Researcher: One aspartate on a target helix meets an arginine and a pair of tyrosines from our antibody Fv. The target is a carboxymuconolactone decarboxylase family protein from Alphaproteobacteria.

Its sequence is: MTGFKIDAKARLSIELALTAGRRDPIFVRQQEKDAKALGMTGAEIDLARNGSSFDFQLSRAMALALSSNAENRERGMKAGLDAQACADIERIAASYINRSQLRSA

The starting Fv, numbered sequentially along each chain, is: VH: QVQLQQSGPRLVRPSQTLSLTCAISGDSISENGYSWSWIRQSPSRGLEWLGRTDPNDPSRNKYAVSVESRITVNPDTSRNQFTLQLNSVTPEDTALYYCARGLKLIDLPDIFLYWGQGTLVTVSS VL: QSALTQPASVSGSPGQSITISCTGTSSNVGRSDDVHWYQQHPDKAPKVLLYEVSKRASGVSSRFSGSKSGNTASLTISGLQAEDQADYHCQSYDSSDRYVFGGGTKLTVL

Co-folded model of the target and the binder:
């Protein structure tokens, strides 16, 4: 069995989840176009914005991105995410936490 | 609807500096997940990536070895644009220059989904 | 010249299959599955065709397929059509965090 890989669609799904609270229609439309350009369906995009996926491993990856803690990391690893994948997910999430805080300030 | 609009001179003399600007509309240059590159094309070299800027992660700023001593790529977030400066040009720098928006990936090459219109720059006396 | 080697030209007749190779080194093409292909028609900017070796961008026909073995990536076009006549460029990512392109391949449909 192949494990979870952070490919382009997984990366975009995680970013859709992390930015789901954005109200800027220009950003939201462009993000949707980028996702669709790489073959994501409207259903995949809608699920990702709600923090979920048809792929269980990706759902766990998004949970870890949305709340980077030991419990979610353990659940991700039980679902097949290795330590490197978890670290990469946490790094993506950290970059959006800082940007969100700066924008809100 | 992101669009990349290029501007700059089409003729530059040898030894001068080539300066091009890429203005972004429909998205912010400051958004996470994207990087901004200059890529040129000539009949003898095909596509040649020149350099990248990432306003959110300067450690990702990088230049091609072939031009790294002469090139600067700078973001201007207040004007939502980025620039190419290529010093000491020679006729071998004659090319069609593109700016491009890269979808940033961890440990993977950016995917260049959106390109500017291209600027044919001739370097000659 | 270019970091990745592609044939300068390839030709085929409508309905045939053709393959365009992109050969690099263990530090770029052989390093990972991070090879992208761009299609470029005359007087237009390149457009993403395949990404991550074999994944098709939106609207790309299943006649386009990609593979990689060792240091060589391959783009295969089956059922060749007149509109496939274009330049094709491969892109990889080297171990020094730089993007590298192939020299490009002109495909002629006879």
């Amino acid at each position: 069995m192949t494990g979870f890989k952070i490919d382009a669609k997984a990366r975009l799904s995680i970013e859709l989840a992390l930015t789901a609270g954005r109200r800027d229609p220009i950003f939201v439309r462009q993000q949707e176009k980028d996702a669709k350009a790489l073959g994501m369906t409207g259903a995949e995009i809608d699920l990702a914005r709600n923090g979920s996926s048809f792929d269980f491993q990706l759902s766990r990856a998004m949970a870890l991105a949305l709340s980077s803690n030991a419990e979610n990391r353990e659940r991700g690893m039980k679902a097949g995410l290795d330590a490197q994948a978890c670290a990469d997910i946490e790094r993506i999430a950290a970059s959006y936490i800082n940007r969100s805080q700066l924008r809100s300030a | 609807q992101v669009q990349l609009q290029q501007s700059g001179p089409r003729l530059v003399r040898p030894s001068q500096t080539l300066s091009l600007t890429c203005a972004i509309s429909g998205d912010s240059i400051s958004e996470n997940g994207y990087s901004w590159s200059w890529i040129r094309q000539s009949p003898s070299r095909g596509l040649e990536w020149l350099g990248r800027t990432d306003p959110n992660d300067p450690s990702r700023n990088k230049y091609a070895v072939s031009v790294e001593s002469r090139i600067t790529v700078n973001p201007d977030t207040s004007r939502n644009q980025f620039t190419l400066q290529l010093n000491s040009v020679t006729p071998e720098d004659t090319a069609l220059y593109y700016c491009a928006r890269g979808l940033k990936l961890i440990d993977l090459p950016d995917i260049f989904l959106y390109w500017g219109q291209g600027t044919l720059v001739t370097v000659s006396s | 010249q270019s970091a990745l080697t592609q044939p300068a030209s390839v030709s085929g007749s409508p309905g045939q299959s053709i393959t365009i190779s992109c050969t690099g080194t263990s530090s770029n093409v052989g390093r990972s599955d991070d090879v992208h292909w761009y299609q470029q028609h005359p007087d237009k900017a390149p457009k993403v065709l395949l990404y991550e070796v074999s994944k098709r961008a939106s609207g790309v026909s299943s006649r386009f397929s990609g593979s990689k073995s060792g240091n060589t990536a391959s783009l295969t076009i089956s059922g060749l059509q007149a509109e496939d006549q274009a330049d094709y460029h491969c892109q990889s990512y080297d171990s020094s965090d730089r993007y590298v392109f192939g020299g490009g391949t002109k495909l002629t449909v006879l």

Modeller: That is target Asp34, and its partners are heavy Arg101, Tyr34 and Tyr114. Every structure and binding outcome we discuss is a computational prediction, not a measurement.

Researcher: What does light p.Tyr51Trp/p.Lys55Tyr do?

Modeller: Predicted affinity falls sharply. In the start, framework Tyr51 rests against target Ala8 and Leu38 and hydrogen-bonds to the Leu38 backbone, while Lys55 in CDR-L2 forms a salt bridge with target Asp7. The candidate has no reliable docking arrangement, perhaps because tryptophan lacks that hydroxyl, or because the charge pair is gone.

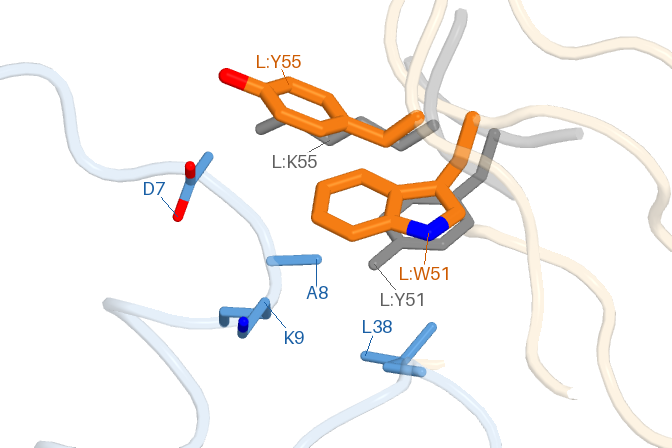
Light p.Tyr51Trp/p.Lys55Tyr, with old side chains gray, new ones orange, and target Asp7, Ala8 and Leu38 blue. These views use one predicted model apiece and draw its polar contacts as dashes; the text counts only contacts that most of the models share.

Researcher: And heavy p.Ile106Glu / light p.Tyr51Glu?

Modeller: This is predicted to be strongly deleterious. Heavy Ile106, in CDR-H3, lies against target Asp88 and Ile92, where glutamate could be repelled. Light position 51 also loses its ring. The mutant cannot be placed with confidence, so either could be responsible.

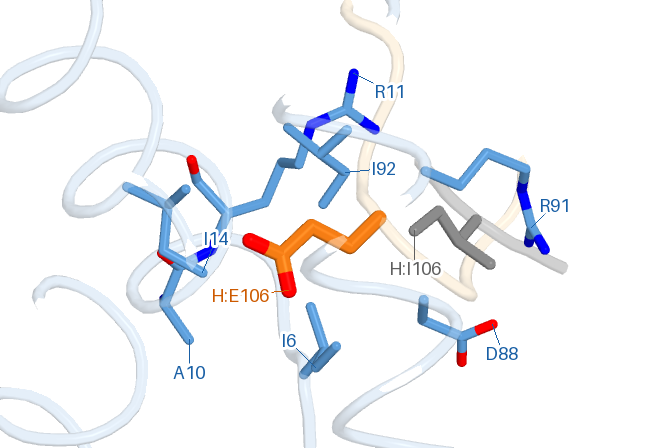
Heavy p.Ile106Glu, overlaid on the earlier pose, near target Asp88, Arg91 and Ile92.

Researcher: What about heavy p.Tyr34Gln/p.Arg101Trp?

Modeller: It is expected to be a far weaker binder. Tyr34 in CDR-H1 hydrogen-bonds to target Asp34, and Arg101 in CDR-H3 balances that aspartate's charge. No dependable pose emerges without them, plausibly because the carboxylate is left short of partners. The start remains the current lead.

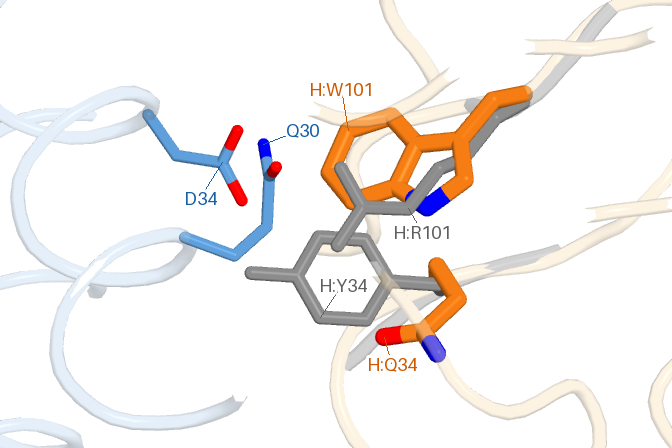
Heavy p.Tyr34Gln/p.Arg101Trp, overlaid on the earlier pose, beside target Gln30 and Asp34.

Researcher: How does heavy p.Asn32Leu / light p.Tyr99Thr fare?

Modeller: Predicted affinity rises, making this the current lead. In CDR-H1, Asn32 touches target Tyr96 and hydrogen-bonds to the Ser95 backbone. Leucine trades that bond for broader packing across target Ser95, Tyr96 and Arg99, while heavy Lys104 loses its backbone bond to target Arg11. The packing may explain the gain, but light position 99 in CDR-L3 could contribute despite lacking a lasting contact.

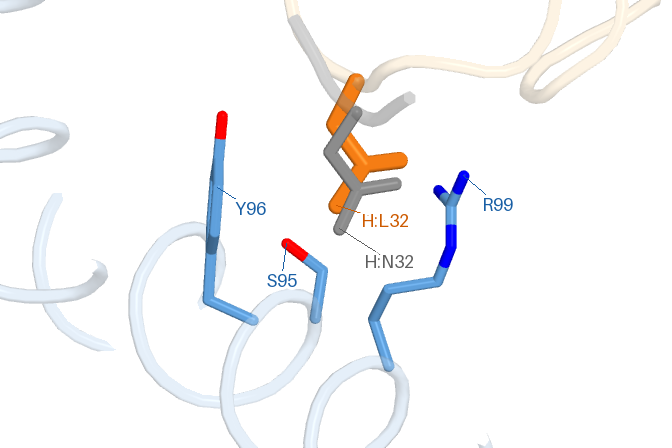
Heavy p.Asn32Leu beside target Ser95, Tyr96 and Arg99.

Researcher: On that background, heavy p.Glu31Val/p.Leu105Met?

Modeller: The predicted effect is strongly negative. Glu31 in CDR-H1 forms salt bridges with target Arg22 and Arg103, and Leu105 in CDR-H3 touches target Ala8 and Arg11. Valine cannot pair with arginines, a likely cost, but with no trustworthy pose the methionine is also suspect.

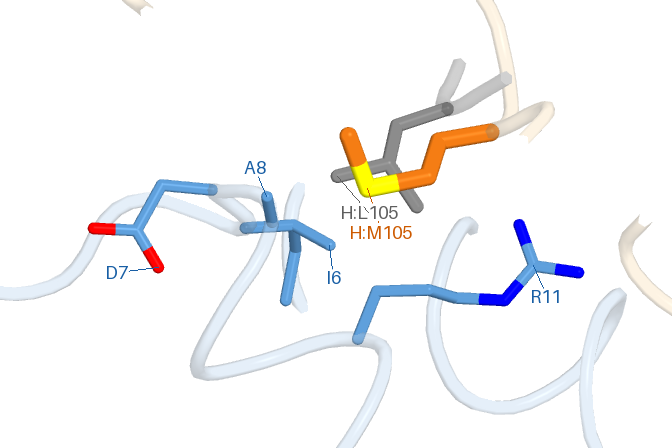
Heavy p.Leu105Met near target Asp7, Ala8 and Arg11.

Researcher: What does light p.Asp97Gly do alone?

Modeller: It is predicted to be beneficial and is carried forward. Neither residue at this CDR-L3 position holds a target contact. Elsewhere, heavy Tyr34 gains a hydrogen bond to target Glu15 and heavy Leu105 leaves target Arg11, so the effect seems indirect.

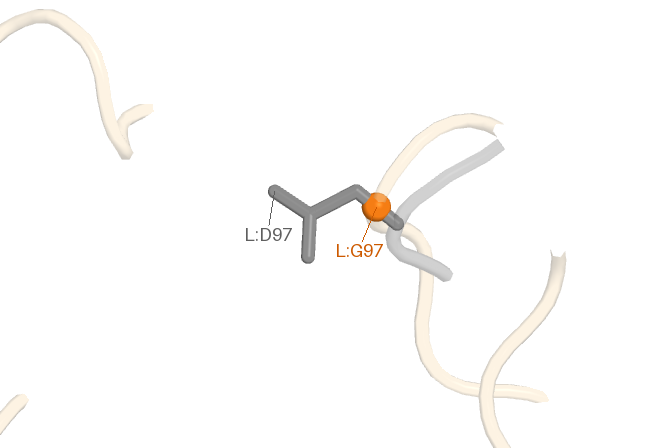
Light p.Asp97Gly, with no target residue close enough to draw.

Researcher: And heavy p.Lys104Ala / light p.Asp34Asn?

Modeller: This candidate is predicted to bind more tightly and becomes the current lead. Position 104 in CDR-H3 only grazes target Arg11 either way, and position 34 in CDR-L1 has no persistent contact. Heavy Leu32 gains a backbone hydrogen bond to target Tyr96, and heavy Leu103 reaches target Ala8. Removing a positive charge near an arginine may help, though neither mutation is isolated.

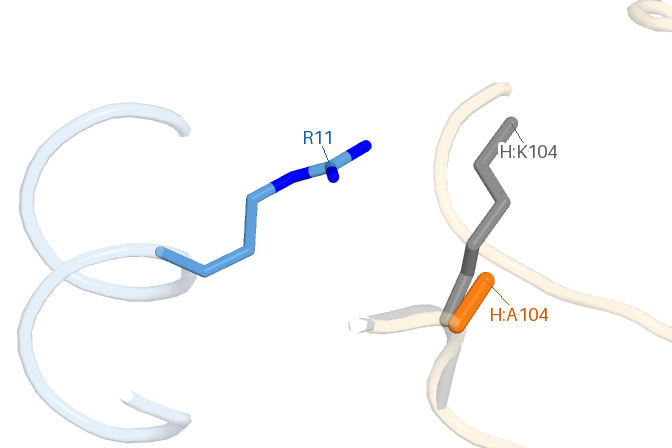
Heavy p.Lys104Ala beside target Arg11.

Researcher: What happens with heavy p.Leu32Gly?

Modeller: Predicted affinity falls. Glycine keeps the backbone bond to target Tyr96 but gives up the packing along target Ser95, Tyr96 and Arg99. Hydrogen bonds from heavy Ser30 to target Arg99 and heavy Tyr34 to target Glu15 also go. This single mutation suggests that leucine's side chain matters.

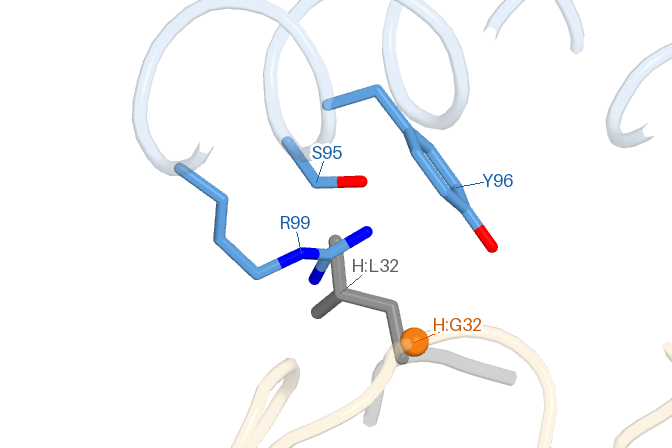
Heavy p.Leu32Gly near target Ser95, Tyr96 and Arg99.

Researcher: How about heavy p.Leu105Asp/p.Ile111Val?

Modeller: It is predicted to bind much more weakly. These CDR-H3 residues cover nonpolar surface, Leu105 on target Ala8 and Ile111 on target Leu38. Aspartate would be costly to bury near target Asp7, and valine has less reach, but no convincing pose supports either explanation.

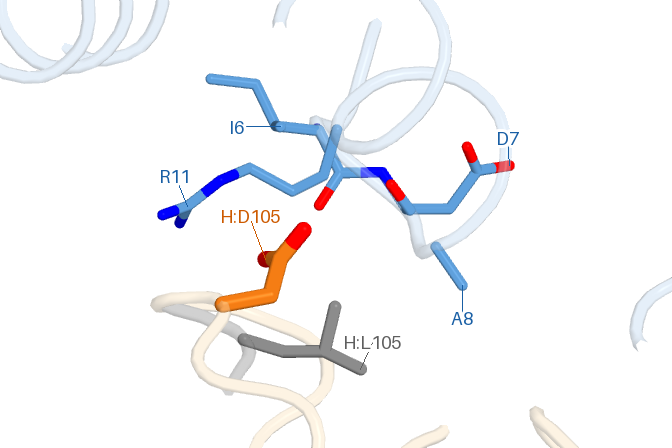
Heavy p.Leu105Asp, overlaid on the earlier pose, near target Asp7, Ala8 and Arg11.

Researcher: And light p.Asn34Asp/p.Tyr51Val?

Modeller: Predicted affinity drops steeply, and the placement becomes uncertain. Earlier leads dock with light Asp34, so suspicion falls mainly on valine, which offers neither tyrosine's ring against target Ala8 and Leu38 nor its hydroxyl.

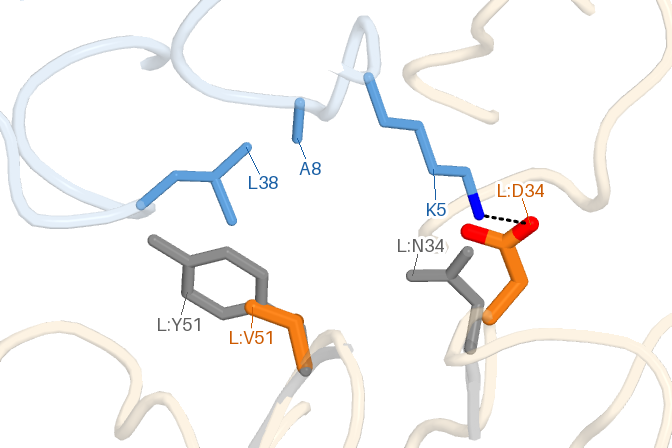
Light p.Asn34Asp/p.Tyr51Val with target Lys5, Ala8 and Leu38.

Researcher: What of heavy p.Arg101Lys/p.Ile106Asp?

Modeller: The pair is predicted to be deleterious. Lysine preserves the salt bridge to target Asp34. Aspartate gains one with target Arg91, but gives up isoleucine's packing and sits near the like-charged target Asp88. Heavy Ile111 and Leu113 also lose contact with target Leu38 and Ala37, respectively. The new charge pair apparently cannot cover these costs.

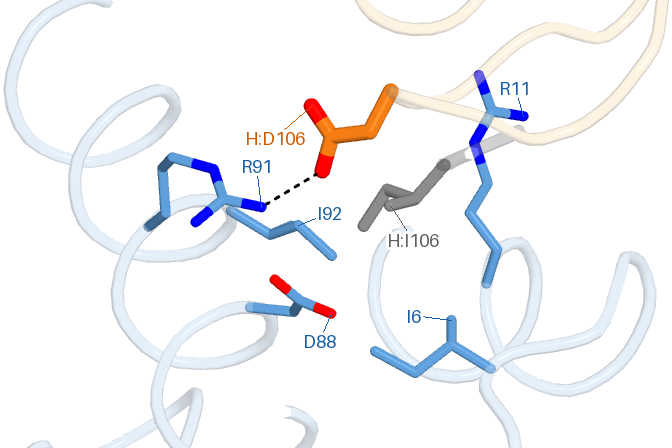
Heavy p.Ile106Asp among target Asp88, Arg91 and Ile92.

Researcher: How does heavy p.Leu32Ser/p.Leu113Phe compare?

Modeller: It is expected to be a weaker binder. Serine retains the contacts with target Tyr96 but not Ser95 or Arg99. Phenylalanine in CDR-H3 touches target Ala37 and Leu38 as leucine does, although heavy Leu103 shifts from target Ala8 and Leu12 to Leu38. Lost bulk at heavy position 32 fits the glycine result, but both mutations may count.

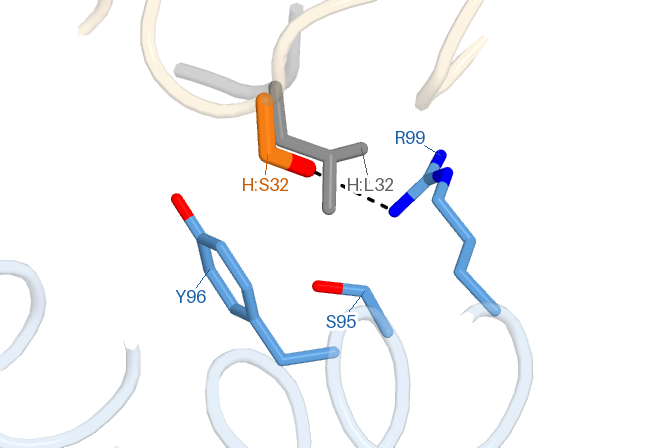
Heavy p.Leu32Ser beside target Ser95, Tyr96 and Arg99.

Researcher: And heavy p.Gly33Phe / light p.Ser32Trp?

Modeller: The predicted effect is negative. Glycine in CDR-H1 hardly reaches the target, whereas phenylalanine meets target Arg11, Glu15 and Ile92. However, neighbouring heavy Leu32 loses its backbone bond to target Tyr96, so the ring may displace the loop. Light position 32 in CDR-L1 just brushes target Lys5 either way.

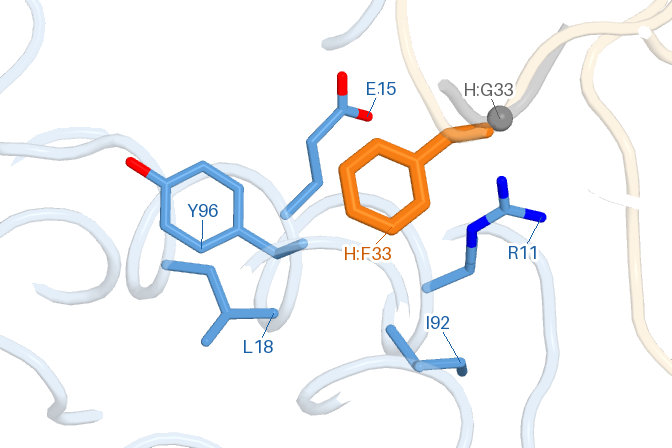
Heavy p.Gly33Phe near target Arg11, Glu15, Ile92 and Tyr96.

Researcher: What about light p.Arg56Asn/p.Ser58Val?

Modeller: It is predicted to be neutral, so the current lead stays. In CDR-L2, position 56 loses a glancing contact with target Leu38. Valine adds packing against target Lys36 and keeps serine's bond to target Ala37. That bond joins two backbones, which may explain the tolerance.

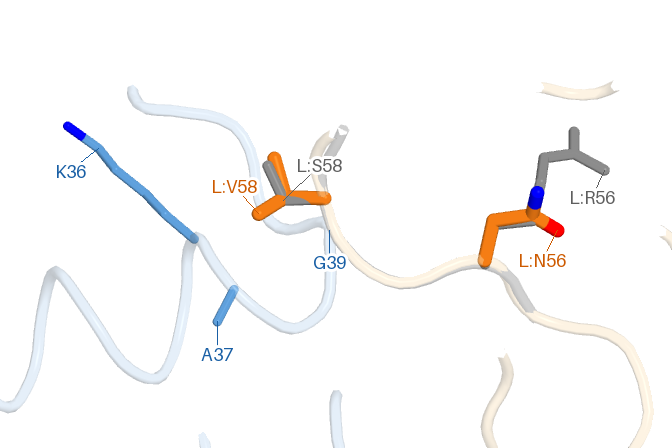
Light p.Arg56Asn/p.Ser58Val beside target Lys36, Ala37 and Gly39.

Researcher: And heavy p.Tyr34Arg / light p.Glu52Lys?

Modeller: A much weaker binder is expected. Arginine loses tyrosine's hydrogen bonds to target Glu15 and Asp34, merely skimming target Phe27 and Asp34. Glu52 in CDR-L2 touches target Asp7 despite their like charges and hydrogen-bonds to the Ala8 backbone, while lysine holds neither contact. Complementary charge seems a poor substitute for hydrogen-bond geometry here.

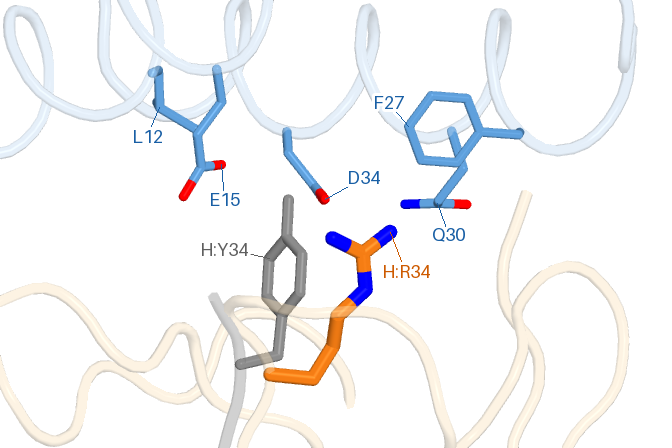
Heavy p.Tyr34Arg near target Glu15, Phe27 and Asp34.

Researcher: How does heavy p.Leu105Val / light p.Tyr93Leu fare?

Modeller: It is expected to be a stronger binder, and both mutations are kept. Valine retains the contact with target Ala8 and adds Asp7. Heavy Gly33 gains a backbone hydrogen bond to target Arg11, and heavy Leu103 moves from target Ala8 to Arg11. A shorter nonpolar side chain may let the loop settle, though light position 93 in CDR-L3, with no stable contact, could act indirectly.

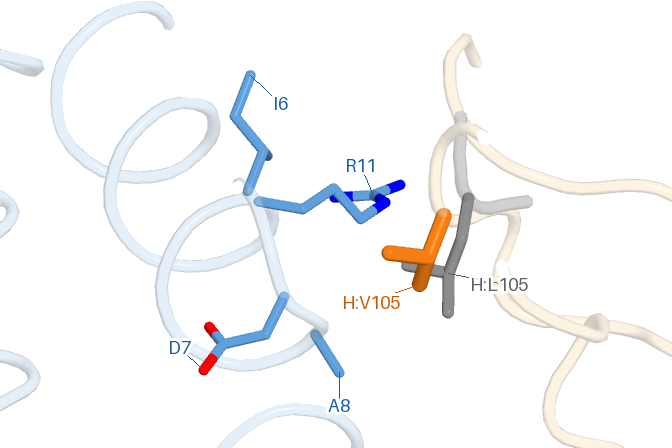
Heavy p.Leu105Val beside target Asp7, Ala8 and Arg11.

Researcher: Which candidate is best overall?

Modeller: That one, with a confidently modelled interface and far tighter predicted binding than the start. It carries heavy p.Asn32Leu/p.Lys104Ala/p.Leu105Val and light p.Asp34Asn/p.Tyr93Leu/p.Asp97Gly/p.Tyr99Thr.

Its sequence is: VH: QVQLQQSGPRLVRPSQTLSLTCAISGDSISELGYSWSWIRQSPSRGLEWLGRTDPNDPSRNKYAVSVESRITVNPDTSRNQFTLQLNSVTPEDTALYYCARGLAVIDLPDIFLYWGQGTLVTVSS VL: QSALTQPASVSGSPGQSITISCTGTSSNVGRSDNVHWYQQHPDKAPKVLLYEVSKRASGVSSRFSGSKSGNTASLTISGLQAEDQADYHCQSLDSSGRTVFGGGTKLTVL

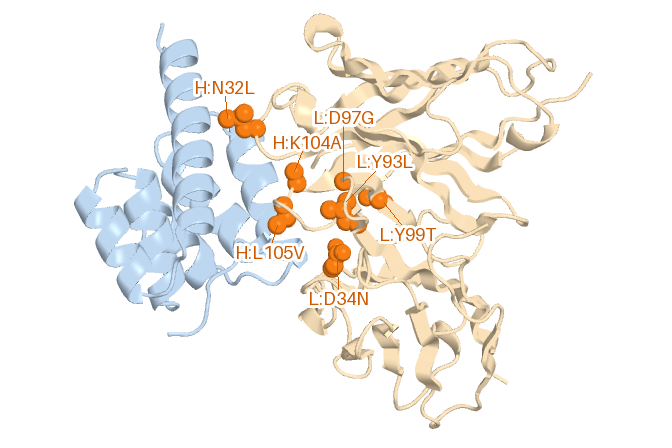
The final complex, with the target pale blue, the binder pale orange and side chains that differ from the start as orange spheres.

Researcher: So what does this target want from a binder?

Modeller: The predictions favor heavy Tyr34, Arg101 and Tyr114 around target Asp34, and an acid at heavy position 31 facing target Arg22 and Arg103. They favor leucine at heavy 32 against target Tyr96, small residues at heavy 33 and 104 beside target Arg11, and nonpolar side chains at heavy 103, 105, 106, 111 and 113. On the light chain they favor Tyr51 against target Ala8 and Leu38, supported by Glu52 and Lys55.

They disfavor acids at heavy 105 and 106, shrinking heavy 32, adding bulk at heavy 33, and replacing heavy Tyr34 or light Tyr51. Most of these preferences come from paired mutations, so each position's share remains an inference.